Client: The site on the EG45 domain of Arabidopsis Expansin-B6 mixes exposed backbone, hydrophobic side chains and arginines. How can a minibinder cover the greasy parts while satisfying the polar ones?

The target is: GGACGFAVANPPLYGMVSAGGPSVFNNGIGCGTCFQILCNGHPACSRRPITVTITDECPGGPCASEPAHFDLSGKAMGALARPGQGDRLRSAGVLRVYYRRVECLYRRT

The starting binder is: NNSPKASPSGVSLSLSEWIEVLKEMHGEPVKMIEDKKRNVLFVIFEDEDGELIPIMLPLNEGDVVQ

Co-folded model of the target and the binder:
Amino acid sequence: GGACGFAVANPPLYGMVSAGGPSVFNNGIGCGTCFQILCNGHPACSRRPITVTITDECPGGPCASEPAHFDLSGKAMGALARPGQGDRLRSAGVLRVYYRRVECLYRRT
Amino acid sequence: NNSPKASPSGVSLSLSEWIEVLKEMHGEPVKMIEDKKRNVLFVIFEDEDGELIPIMLPLNEGDVVQ
């Protein structure tokens, strides 16, 4: 699934994916790019980075009005949070993150 | 919508800026190990209980490890 056409639940992505706003999705050029994501401003943040692959577009709303925006999958959001605390991050409203474009390091089968 | 939107700080961070953010969260690393074969940097922190927190940072072309 998603606008990029990847099988997002399967290897090598395993659901660690995100939609990107227009600057991140970049009319499809951003498909398959990887980002480390890290949050610090909420007590449920794990303070460990996660890595996601861009697989979809978030074309409107806050996604379009920001320089870079990520709409993380449920699995990715859970990984960003301390164990069992994904719902607390979901309840935070606006969540500020640090991000870094990185080379994708997929596991081989 | 079952996930909050990320609101980034405006631009992506460099490797050095990323490491500084981690230091703000975890203190000074006890060790840094570059694995040139896998092109990653391991930054090892120690929590208050003495447990090691290894964080793997993929290296991009042009990144400089201090």

Consultant: We can judge each variant against the incumbent, the best design so far. All structures and effects on binding here are computed rather than measured.

Client: What does V40M do?

Consultant: It leaves predicted binding about the same and is not kept. In the binder's third strand, valine only grazes target L105, whereas methionine rests against it. Binder L22 meanwhile loses target L38, which may offset the gain.

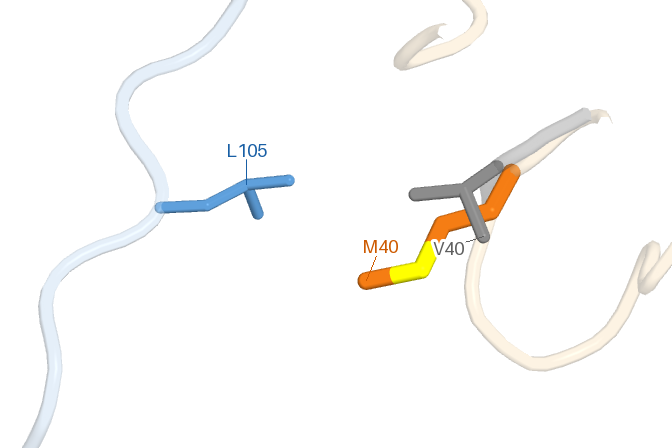
V40M beside target L105, with the old side chain gray, the new one orange and target residues blue. Here and below, any dashes link polar atoms that lie close in one sampled model; a bond that most other predictions lack is treated as absent in the text.

Client: And S12M, in the first strand?

Consultant: The calculation has no preference, so serine stays. Both residues lie against target Y99, but the backbone hydrogen bond to it disappears with methionine. The pose also shifts, exchanging contacts elsewhere.

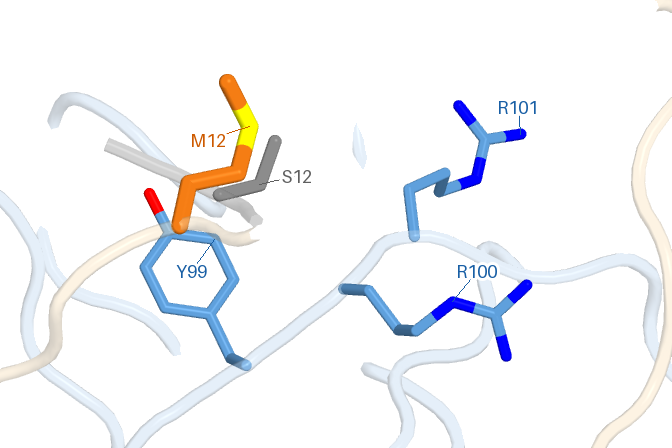
S12M with target Y99, R100 and R101.

Client: What about P8W?

Consultant: It comes out level in the prediction and is set aside. This first-strand proline touches target A68 and Y99. Tryptophan instead meets H69, V94, L95 and R96 and pairs its backbone with L95 and V97, a different arrangement with no apparent advantage.

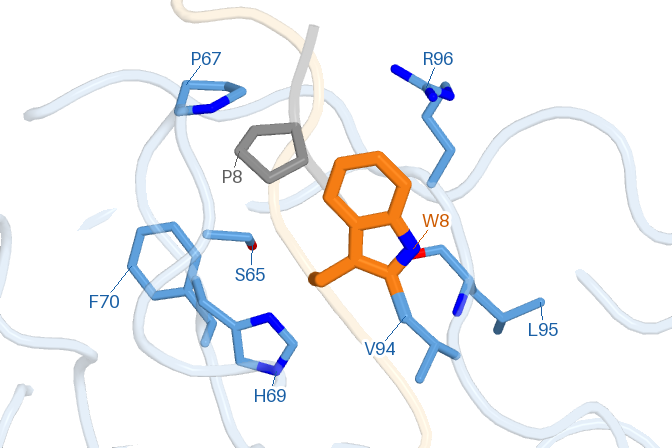
P8W, with the old binder overlaid on the new pose, near target H69, V94, L95 and R96.

Client: Suppose K5L and P58V come together?

Consultant: Predicted binding hardly moves, and neither is kept. In the binder's opening loop, leucine gives up lysine's salt bridge to target D71 but adds contact with P62 and H69, plus backbone bonds. In the fourth strand, valine retains proline's partners and adds target Q36. The separate effects are unresolved.

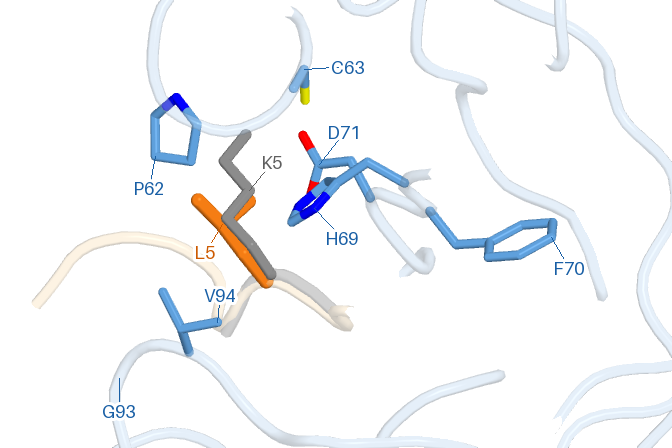
K5L near target P62, H69 and D71.

Client: How does S3E fare?

Consultant: It ties in the calculation, so the incumbent stands. The loop serine only brushes the target, while glutamate forms a salt bridge with target R90. The cost of taking those charges partly out of water may cancel their attraction.

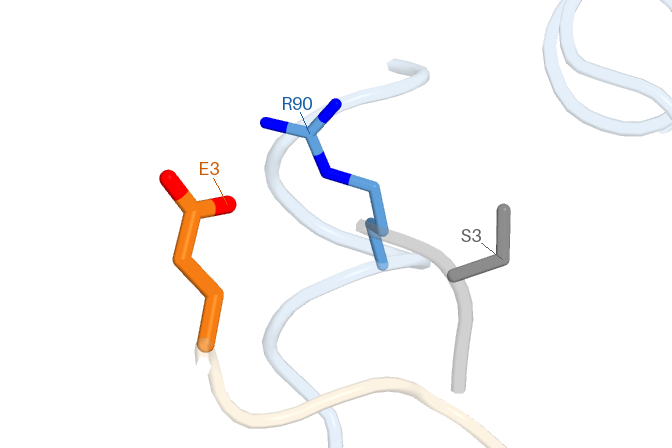
S3E and target R90, with the old binder overlaid on the new pose.

Client: And P58Q?

Consultant: The prediction is essentially unchanged, and proline stays. Glutamine preserves the contacts with target R100, V102 and L105 and adds a hydrogen bond to T51. However, the binder's helix loses interactions with target Q36, L38 and N40, perhaps an even trade.

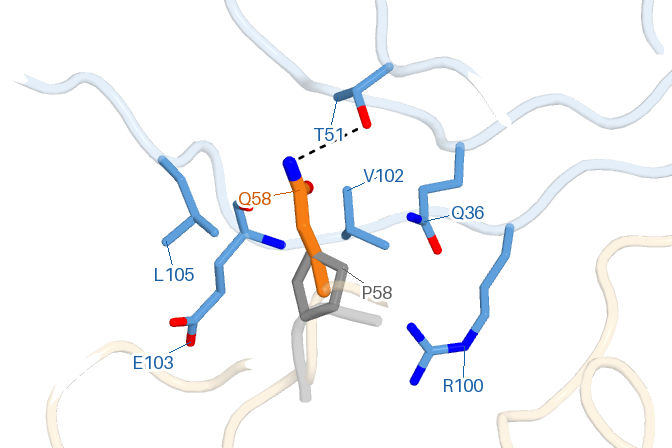
P58Q among target T51, R100, V102 and L105.

Client: What happens with W18F, in that helix?

Consultant: It is predicted to boost binding and becomes the incumbent. Tryptophan sits against target Q36, I37, L38, Y98, Y99 and R100. Phenylalanine loses I37 and the hydrogen bond to Q36, but keeps the other packing and reaches P49. The smaller ring may fit this patch better, and the hydrogen bond appears dispensable.

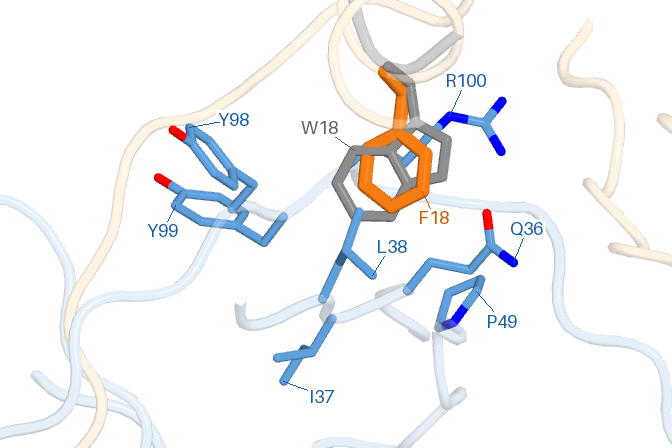
W18F among target Q36, L38, P49, Y98, Y99 and R100.

Client: With F18 in place, what does V11E do?

Consultant: It makes little predicted difference and is dropped. Valine pairs the binder's first strand with the backbone of target V97 and Y99, whereas glutamate only skims Y99. New contacts from binder P4 may compensate.

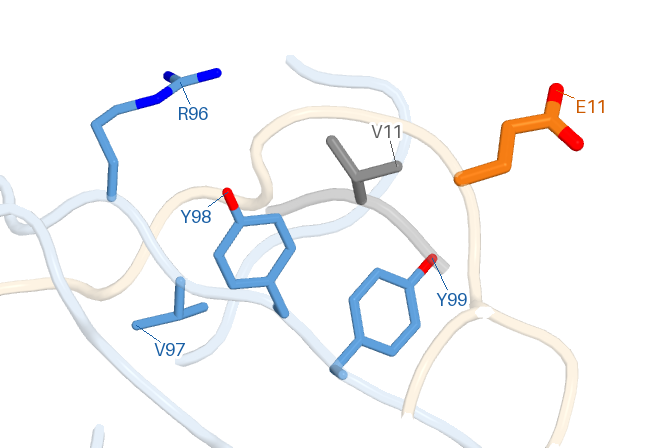
V11E alongside target R96 through Y99.

Client: And S7M, in the same strand?

Consultant: The calculation rates it about even, so it is not adopted. In the incumbent, serine makes only glancing contact. Methionine lies against target P62, H69 and D71, but binder P58 loses its packing with target Q36 and L105.

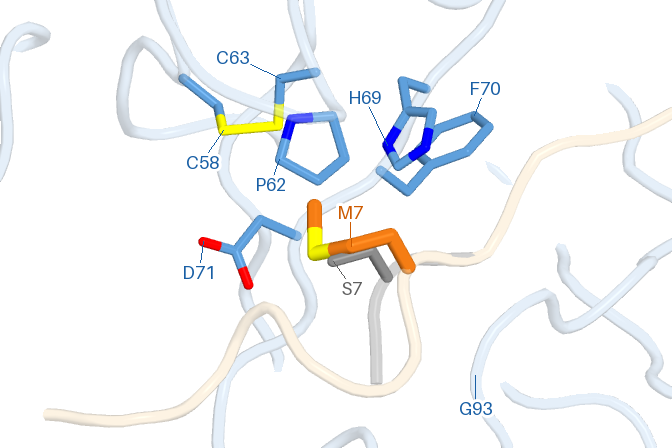
S7M near target P62, H69 and D71.

Client: What about S7N together with P8M?

Consultant: The pair comes out slightly ahead in the prediction, and both carry forward. Asparagine settles against target H69 and V94, pairing its backbone with G93 and L95. Proline, which in the incumbent faces target L72, M77 and V97, gives way to a methionine that also packs against F70, L80 and L95. A flexible hydrophobic chain plausibly fills this patch better, but neither mutation is tested alone.

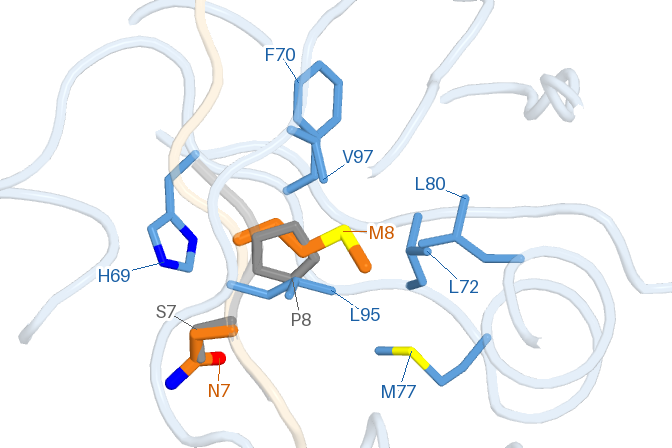
S7N and P8M with target H69, F70, L72, M77, L80, L95 and V97.

Client: How does L57S, in the fourth strand, compare?

Consultant: It is disfavored by the calculation, so leucine remains. Leucine scarcely reaches target Q36 and R100, while serine hydrogen-bonds to Q36. Yet binder M8 loses its backbone bonds to target H69 and F70. Leucine may support the binder's shape in a way that its target contacts do not reveal.

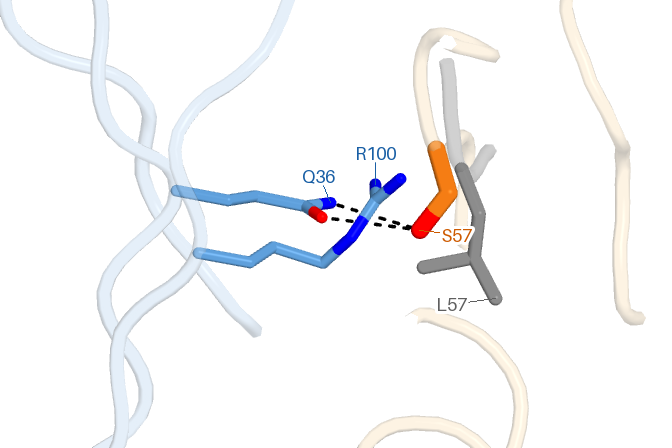
L57S beside target Q36 and R100.

Client: And V11I combined with H26D?

Consultant: That variant comes out behind in the prediction and is discarded. Isoleucine keeps valine's backbone pairing and contact with target Y98. In the helix, aspartate exchanges histidine's hydrogen bond to the backbone of target R47 for a salt bridge with that arginine. Binder F18 also loses target Y98. Either mutation could be responsible.

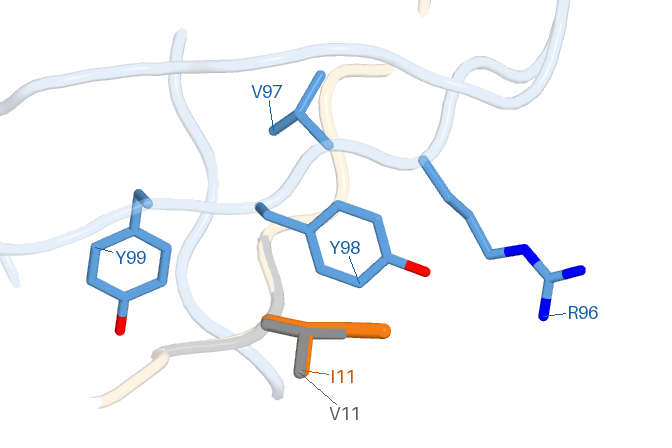
V11I alongside target R96 through Y99.

Client: What does H26Y do?

Consultant: It is slightly favored by the calculation and joins the incumbent. Like histidine, tyrosine lies against target R47 and hydrogen-bonds to its backbone, so the contacts do not explain the gain. A larger aromatic face might suit the arginine better.

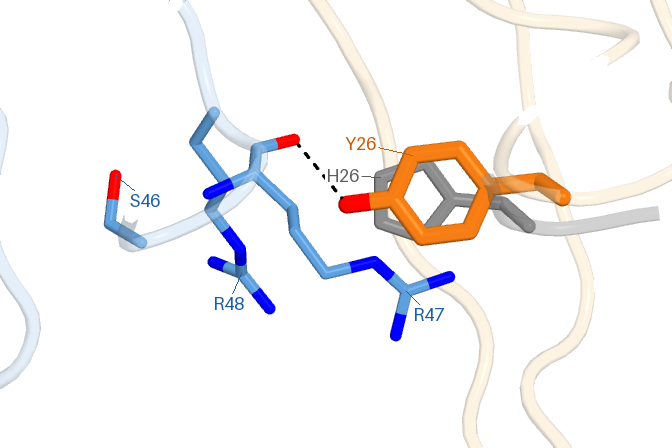
H26Y with target S46, R47 and R48.

Client: And S3P?

Consultant: Predicted binding holds steady, and serine is retained. It has no consistent partner here, while proline touches target G93. As with glutamate, giving this loop position a contact brings no evident benefit.

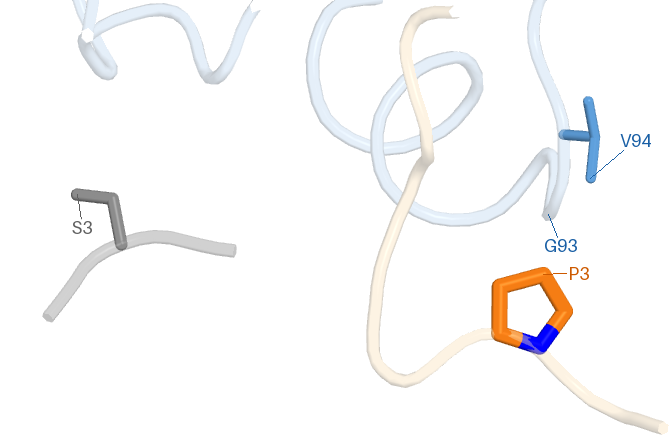
S3P near target G93 and V94, with the old binder overlaid on the new pose.

Client: What about K5L by itself?

Consultant: It is predicted to diminish binding, so lysine stays. Both residues rest against target D71, and the contacts leave the loss unexplained. A positive charge may suit that aspartate, although this incumbent shows no salt bridge there. K5L with P58V is neutral in the starting design, so any such preference seems to depend on context.

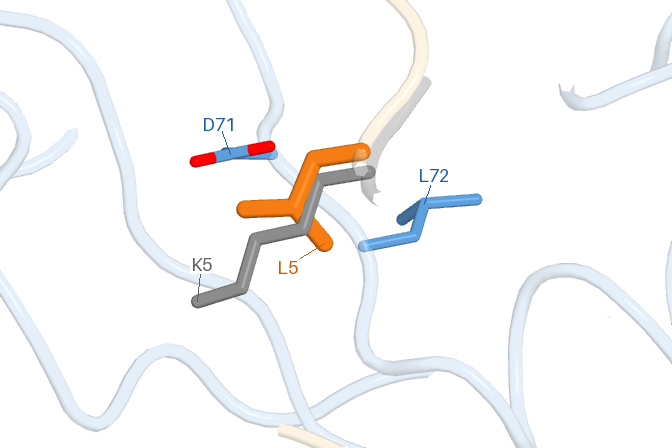
K5L beside target D71 and L72.

Client: Which design is best overall?

Consultant: The one carrying S7N, P8M, W18F and H26Y. It comes out far ahead of the start in the prediction, with moderate confidence in the modelled interface.

Its sequence is: NNSPKANMSGVSLSLSEFIEVLKEMYGEPVKMIEDKKRNVLFVIFEDEDGELIPIMLPLNEGDVVQ

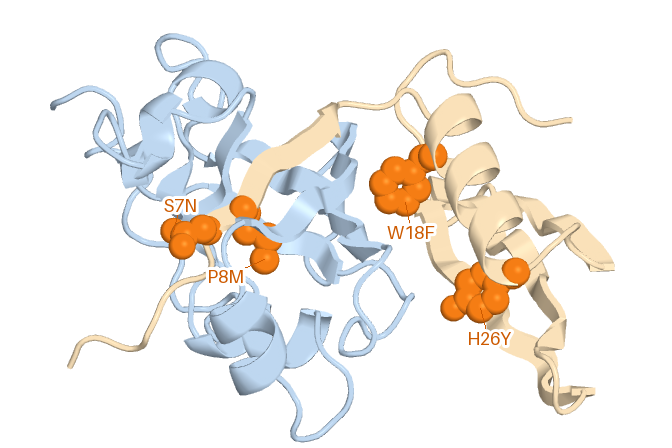
The final complex, with the target pale blue, the binder pale orange and the mutated side chains as orange spheres.

Client: So what does this target want from a binder?

Consultant: The predictions favor backbone pairing flanked by well-fitted hydrophobic side chains. Binder residues 7 to 13 run along target L95, V97 and Y99. Flexible M8, favored together with N7, reaches target F70, L72 and M77.

In the binder's helix, phenylalanine is preferred to tryptophan at 18, and tyrosine slightly to histidine at 26, against target R47. Between them, binder V21, L22 and M25 cover target Y98 and L38. At the margins, binder K5 meets target D71, binder P58 covers target V102 and L105, and binder D63 forms a salt bridge with target R100.

The predictions argue against serine at 57, leucine alone at 5, and V11I combined with H26D. They also give little reason to add a hydrogen bond or salt bridge for its own sake, so judge each new contact by what happens across the whole interface.